# Side-chain requirements of a nanobody interface with a glutamine amidotransferase domain

The target was a bacterial glutamine amidotransferase type-2 domain-containing protein, and the sequence used may represent only one domain of it. The binding site centred on a helical stretch bearing aromatic and aliphatic side chains, flanked by a strand and by loops carrying charged residues. The binder was a nanobody (VHH) of 121 residues.

Target sequence: MSRIPDKSRIRRQAQDDKPKEECAIFGIFNSSEASNFTYLGLYSMQHRGQESSGIVSSDGEHLYRYAGMGLVAHIFTETKLKELQGYAAIGHNRYSTTGASF

Starting nanobody sequence: EVQLVESGGGTVQPGGSLRLSCEVSGTLYRLNIMGWDRQAPGKQRELVATILSERNINYADSVKGRFAISRDKDKNTVYLEMNNLKPEDTAVYYCDVKELRRSTVEIPESWGQGTQVTVSS

This is the structural model for those sequences.
Amino acid sequence: MSRIPDKSRIRRQAQDDKPKEECAIFGIFNSSEASNFTYLGLYSMQHRGQESSGIVSSDGEHLYRYAGMGLVAHIFTETKLKELQGYAAIGHNRYSTTGASF
Amino acid sequence: EVQLVESGGGTVQPGGSLRLSCEVSGTLYRLNIMGWDRQAPGKQRELVATILSERNINYADSVKGRFAISRDKDKNTVYLEMNNLKPEDTAVYYCDVKELRRSTVEIPESWGQGTQVTVSS
């Protein structure tokens, strides 16, 4: 039903928090849809602490990179995913441990 | 449009095992990832496991080593084998699928009505 994380939900920010970072990594190899599957994987691992996301892809000769701040679907547009060419890709999400990133 | 039906929930003692099944009806886009989420009363829904392929599986840290997700490649059926269950695993478990539409890069989600898992001590 819902396609986007609930933005109306605000977590309380703890004053004694130190910056803590969690990351999720997703990789796909040997696929003509490498960046598309990587995007889908990063989206599926996204949670309320989402701060940034990036993808690096390879066609065996060049590396293609794109990264940004915010939600995965806001960072990667159709044009950006088409520019992430190749048969292999690795992506990551970075999260805030406070859950206040949205 | 797809529909998902979960089954296999129930009540077990701590340390017990359950196997959840999720049957998907309808036509899935080839660019899809399936998984299981759970929601305990009064808590946020949380990711449990995802499966793109046999070689691309993710687990939440809290279930790693105890739960195993698998997907039947001949059927659109996903399983979650849950072993060494703990009271904190008590929740409604939802099967979901995310499909990537290449033309818009939108990722519509579908999920079932859920199956209750209760681990009582």

Residues are numbered sequentially along each chain, rather than by an antibody convention. All structures and outcomes described here were computed, and none was measured. Each design introduced a substitution into the best nanobody obtained up to that point, termed the template, and was compared with it.

In the starting model, Leu31 and Ile33 of the nanobody's CDR1 loop rested against target Glu33, Phe37, Leu40 and Ser44. CDR2 covered target Phe26, Ile28, Phe37 and Met45. CDR3 lay over target Asn36, Tyr39, Leu40, Tyr43 and Ser44, and also reached Glu33, Thr77 and Glu78.

## CDR1 and CDR3 around the central helix

The first substitution, Glu109→Leu in CDR3, was predicted to reduce binding. The glutamate had only grazed target Arg3 and Tyr43, and the leucine variant could not be placed on the target with confidence, so its contacts were unknown. A carboxylate may have suited this polar edge better than a hydrocarbon, although the original contacts were too faint to establish that. The starting nanobody remained the template.

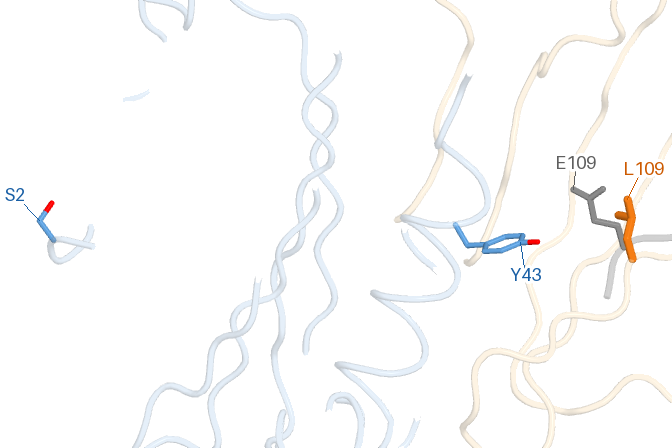
Glu109→Leu near target Ser2 and Tyr43, with the old side chain in gray, the new one in orange and target residues in blue. The close-ups each come from a single predicted structure, whose polar contacts are dashed; the text follows the consensus of the predictions, so the two can differ.

Predicted binding after Asn32→Leu, in CDR1, was greatly reduced. The asparagine had made only marginal contact with target Phe37 and Leu40, and the variant yielded no reliable pose. Leucine might seem a natural partner for two hydrophobic residues, but it lacks the amide through which asparagine can support a loop's conformation. Such a structural role was possible, though the contacts did not demonstrate it.

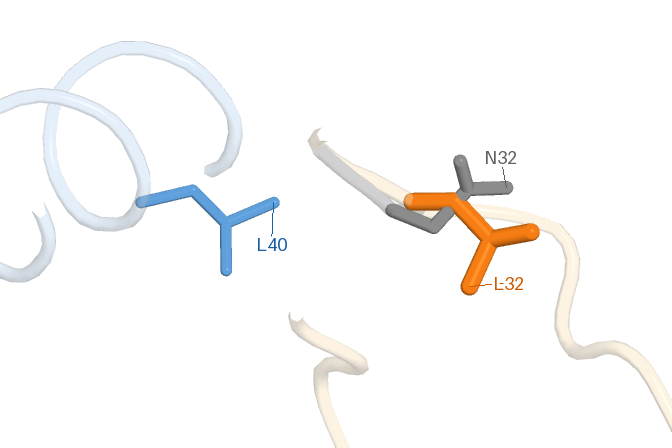
Asn32→Leu beside target Leu40.

For Arg102→Tyr in CDR3, the predicted outcome was a loss of affinity. The arginine had formed a salt bridge with target Glu33, whereas the tyrosine design had no dependable binding orientation. Tyrosine can donate a hydrogen bond but carries no positive charge, so removal of the ion pair was the most likely cause.

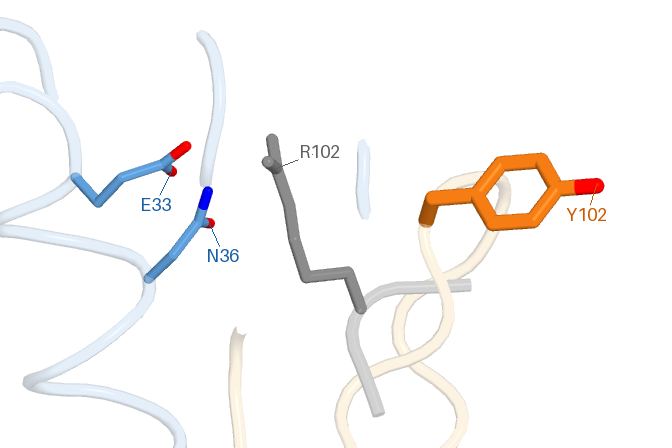
Arg102→Tyr with target Glu33 and Asn36.

Leu31→Trp in CDR1 was computed to bind less well than the template. The leucine had packed against target Glu33 and Phe37; with tryptophan, the position of the nanobody became uncertain. The large, rigid indole may not have fitted a space that accommodated a branched aliphatic side chain. Like the preceding substitutions, it was not retained.

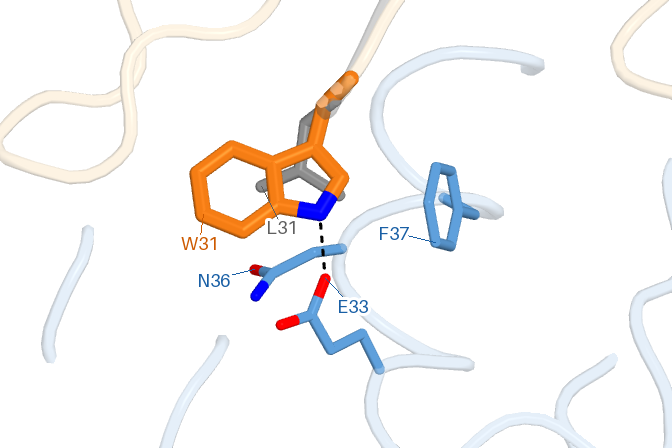
Leu31→Trp with target Glu33, Asn36 and Phe37.

## The CDR3 segment facing Tyr39 and Glu78

The Val105→Gly variant was predicted to engage the target more strongly than the template did. The valine had packed against target Tyr39, Thr77 and Glu78 while its backbone formed a hydrogen bond to Tyr39. Glycine gave up the packing but kept the hydrogen bond, and nanobody Glu109 gained another to target Tyr43.

The useful interaction at position 105 therefore appeared to belong to the main chain. Removing a β-branched side chain may have allowed CDR3 to settle more favourably along the helix. This design became the template.

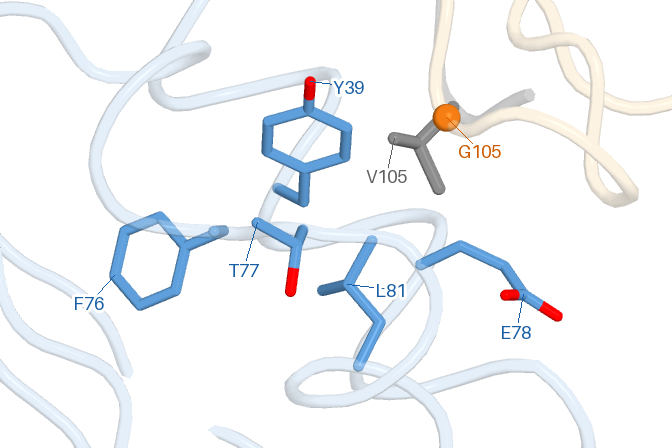
Val105→Gly with target Tyr39, Thr77, Glu78 and neighbouring residues.

Examined in silico, Ser103→Gly appeared to weaken binding. The serine had scarcely reached target Glu78, and the glycine formed a backbone hydrogen bond to it. However, the bond between nanobody Gly105 and target Tyr39 disappeared, as did the packing of nanobody Leu52 on target Ile28. A second glycine so close to the first may have loosened or redirected the loop, at a cost that the new bond did not repay. Ser103 was kept.

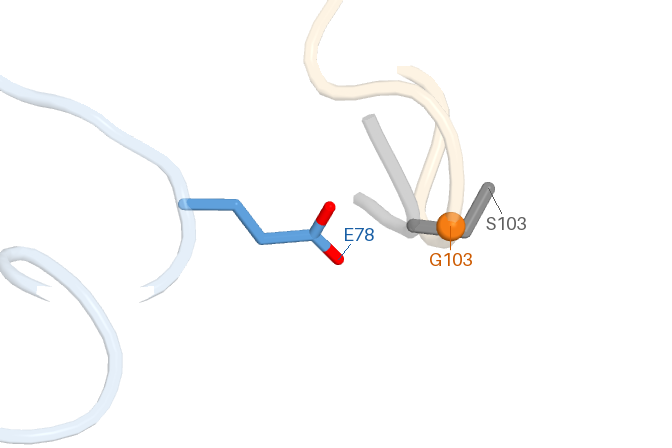
Ser103→Gly beside target Glu78.

## CDR1 and CDR2 between Phe37 and Met45

Leu31→Trp, now introduced into the Gly105 template, was predicted to reduce binding severely. In this background the leucine contacted target Asn36 as well as Glu33 and Phe37, and tryptophan again left the complex without a trustworthy pose. Obtaining a loss in both backgrounds strengthened the inference that this position had little room for a bulky ring.

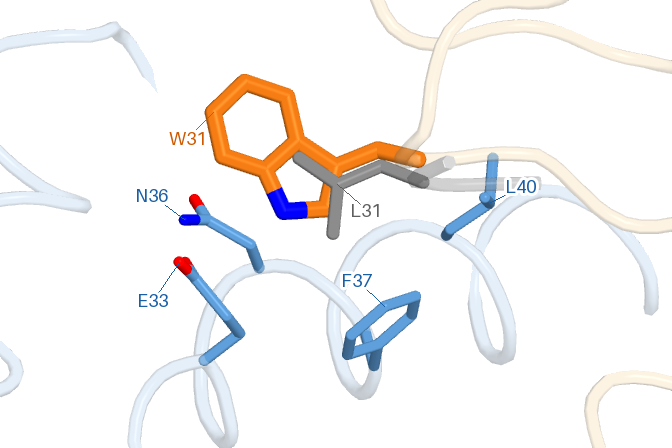
Leu31→Trp in the Gly105 template, with target Glu33, Asn36, Phe37 and Leu40.

After Asn58→Asp in CDR2, modelled binding was weaker. The asparagine had packed on target Met45, which the aspartate only brushed, and the hydrogen bond from nanobody Glu109 to target Tyr43 was lost. The two side chains are almost identical in size, which pointed to charge as the cause: a carboxylate is costly to desolvate against a nonpolar methionine. The template was unchanged.

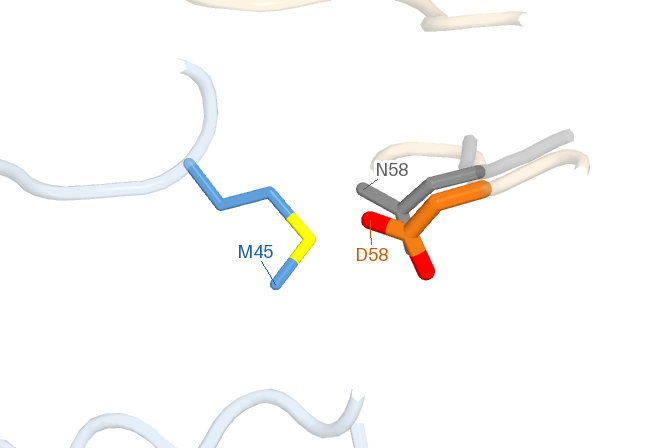
Asn58→Asp beside target Met45.

When Asn32→Leu was made in the Gly105 template, the prediction was a large loss of affinity. Of the asparagine's faint contacts with target Phe37 and Leu40, leucine retained only the latter, and the nanobody shifted on the target. Its Leu52 gained packing on target Leu40 but left Ile28. Nanobody Asn56 lost its hydrogen bond to the backbone of target Gly27, and Asn58 no longer packed on target Met45.

A residue with almost no direct contact had thus altered the placement of the neighbouring loop. This was consistent with Asn32 helping to shape the binding surface, and the asparagine was retained.

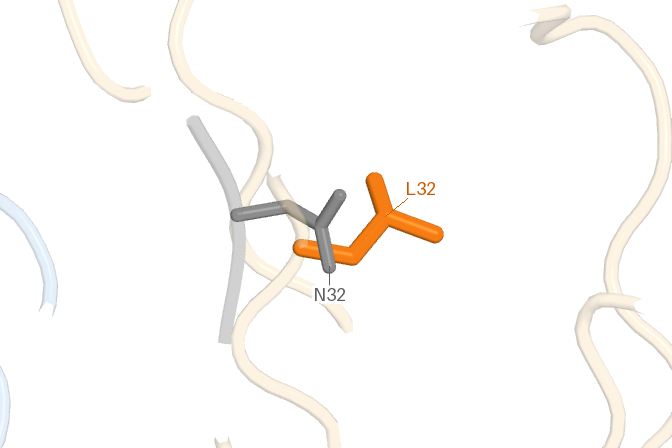
Asn32→Leu, with the old nanobody superimposed on the new pose and no target residue close enough to be drawn.

Thr50→Trp in CDR2 was computed to be roughly level with the template. Whereas the threonine had lain at the limit of contact with target Ser44, the tryptophan packed on Phe26, Ser44 and Met45. At the same time, nanobody Ile33 lost its packing on target Leu40, Asn56 its bond to target Gly27, and Asn58 its packing on target Met45. The ring apparently exchanged existing interactions for new ones of similar value, and it was not carried forward.

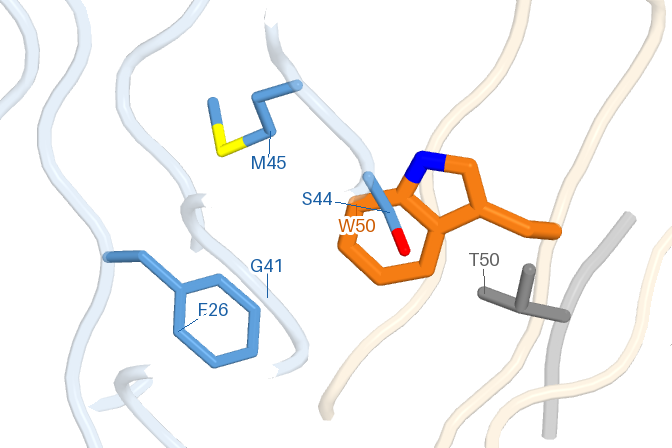
Thr50→Trp with target Phe26, Gly41, Ser44 and Met45.

## Packing along the Tyr39–Ser44 face and at Phe37

The Ile107→His variant, altered in CDR3, was expected to engage the target less strongly than the template did. Isoleucine had packed on target Tyr39, Leu40 and Tyr43. Histidine kept both tyrosine contacts, hydrogen-bonded to Tyr39 and reached Ala73, but no longer packed on Leu40.

Elsewhere, nanobody Arg30 and Arg102 gained packing on target Glu33, while Leu52 lost target Ile28 and the hydrogen bonds from Gly105 and Glu109 to the target tyrosines both disappeared. An aliphatic side chain seemed to suit this hydrophobic patch better than a polar ring, and Ile107 stayed.

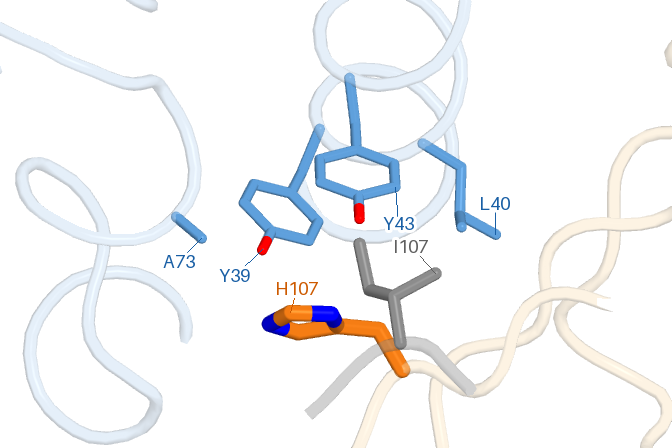
Ile107→His with target Tyr39, Leu40, Tyr43 and Ala73.

Evaluated computationally, Leu31→Phe appeared to impair binding markedly. In place of the leucine's packing on target Glu33, Asn36 and Phe37, no convincing arrangement of the complex emerged. Phenylalanine is smaller than tryptophan and just as capable of hydrophobic packing as leucine, so the results at this position together suggested a requirement for shape that neither aromatic residue met.

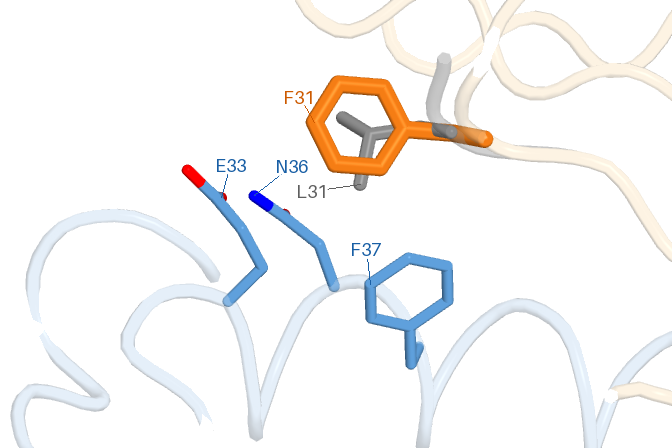
Leu31→Phe with target Glu33, Asn36 and Phe37.

Lys98→Ile in CDR3 was predicted to reduce binding sharply. Both side chains packed on target Tyr43 and Ser44, but with isoleucine the nanobody adopted a different pose. Its Leu52 lost contact with target Ile28, Ile107 left target Leu40, and Gly105 no longer bonded to target Tyr39. The slender, flexible lysine may have fitted where a β-branched residue could not, although its charge may also have mattered. The Gly105 design remained the template.

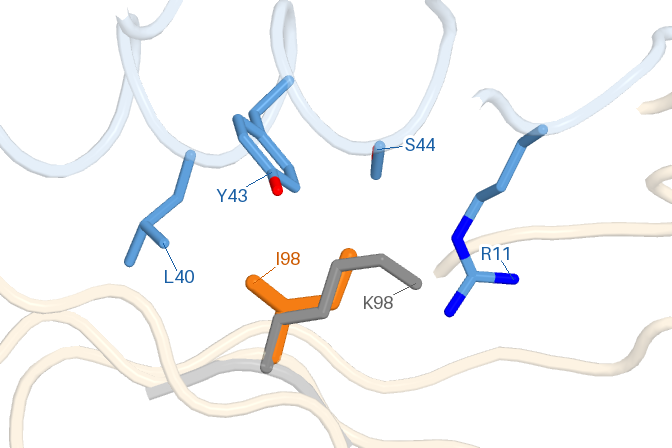
Lys98→Ile, with the old nanobody superimposed on the new pose, near target Arg11, Leu40, Tyr43 and Ser44.

## CDR2 at the strand edge and the periphery of CDR3

With Leu52→Asp in CDR2, predicted binding was greatly improved. The leucine had packed on target Phe26, Ile28 and Phe37, and the aspartate retained only Phe37. The surrounding contacts were reorganised: nanobody Glu54 gained a hydrogen bond to target Ser31 and packing on Phe37, while Asn56 moved onto target Ile28, giving up Phe26 and its bond to Gly27. Nanobody Ile33 also lost its packing on target Ser44.

Local hydrophobicity would not have anticipated this result. The shorter, polar side chain may have favoured a CDR2 conformation that brought its neighbours to the target. The design, carrying Leu52→Asp + Val105→Gly, became the template.

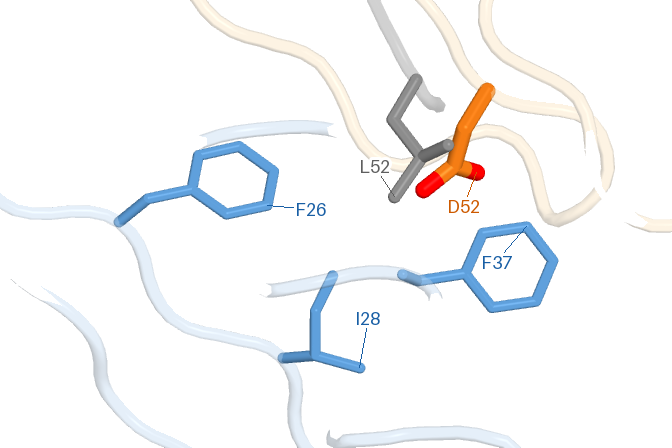
Leu52→Asp with target Phe26, Ile28 and Phe37.

For Asn58→Leu, the prediction was essentially no change in affinity. In the new template the asparagine packed on target Phe26 and Met45, and leucine did the same. Taken with the earlier aspartate result, this suggested that the position tolerated a neutral side chain of this size, whether polar or not, better than a negative charge. Asn58 was left in place.

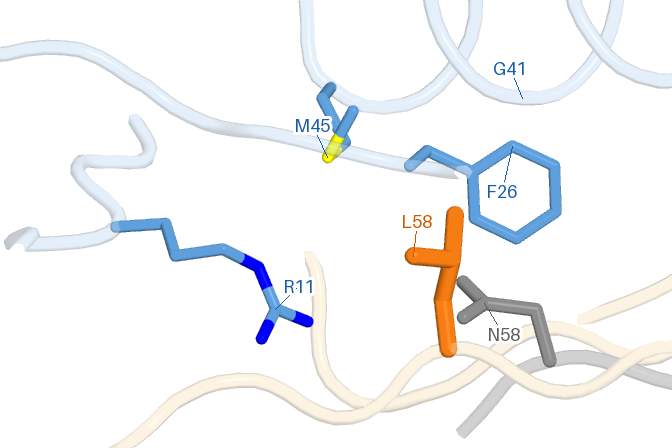
Asn58→Leu with target Arg11, Phe26, Gly41 and Met45.

Pro108→Thr in CDR3 was computed to bind better than the template. Neither residue made a persistent contact with the target, so the contacts did not explain the gain. Releasing the backbone constraint of proline might have helped the flanking Ile107 and Glu109 to sit against target Tyr43, but this remained conjecture. The substitution was carried into the template.

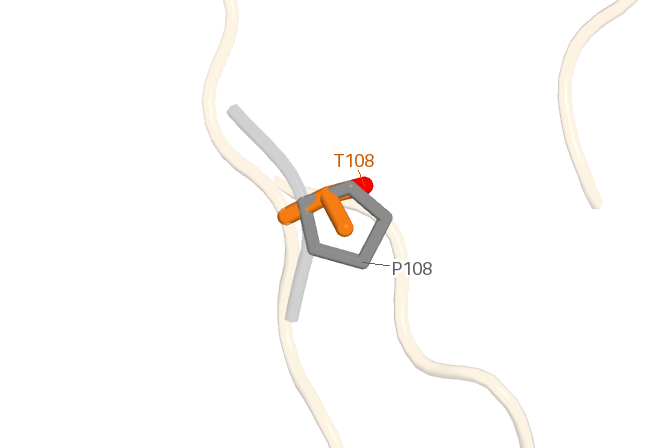
Pro108→Thr, with no target residue close enough to be drawn.

The Ser103→Lys variant was predicted to engage the target about as strongly as the template did. Like the serine, the lysine made only glancing contact with target Glu78, and no salt bridge formed. A nearby opposite charge apparently offered little at this peripheral position, and the substitution was not adopted.

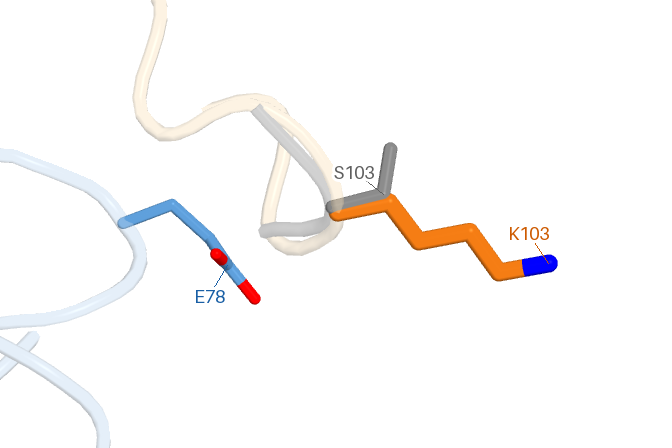
Ser103→Lys beside target Glu78.

## Requirements of the site

The best design overall carried Leu52→Asp + Val105→Gly + Pro108→Thr. It was predicted to bind far better than the starting nanobody, and its interface was modelled with confidence.

Final nanobody sequence: EVQLVESGGGTVQPGGSLRLSCEVSGTLYRLNIMGWDRQAPGKQRELVATIDSERNINYADSVKGRFAISRDKDKNTVYLEMNNLKPEDTAVYYCDVKELRRSTGEITESWGQGTQVTVSS

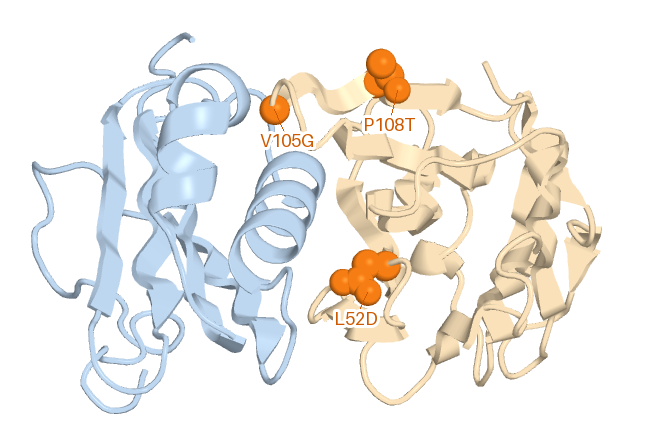
The whole final complex, with the target in pale blue, the nanobody in pale orange and the side chains that differ from the start as orange spheres.

The predictions favoured aliphatic packing on the target's central helix. In the final model, nanobody Leu31 covered target Glu33, Asn36 and Phe37, while Ile33, Leu100 and Ile107 converged on target Leu40, the last two also meeting Tyr39. Nanobody Lys98 lay along target Tyr43 and Ser44. Polar interactions bordered this core: nanobody Arg30 and Arg102 formed salt bridges with target Glu33, and the Gly105 backbone and Glu109 hydrogen-bonded to target Tyr39 and Tyr43, respectively.

On the CDR2 side, the models preferred aspartate to leucine at position 52, with Glu54 reaching target Ser31 and Phe37 and Asn56 resting on target Ile28. A neutral residue at 58 suited target Phe26, and framework Leu47 covered target Met45. Glycine at 105, threonine at 108 and asparagine at 32 were also favoured, probably through their influence on loop shape.

The predictions argued against aromatic rings at nanobody position 31, leucine at 32 or 109, aspartate at 58, isoleucine at 98, tyrosine at 102, glycine at 103 and histidine at 107. More generally, they favoured preserving the fit of the loops over adding individual contacts, since a new hydrogen bond or a larger ring brought no predicted benefit when it came at the expense of established interactions.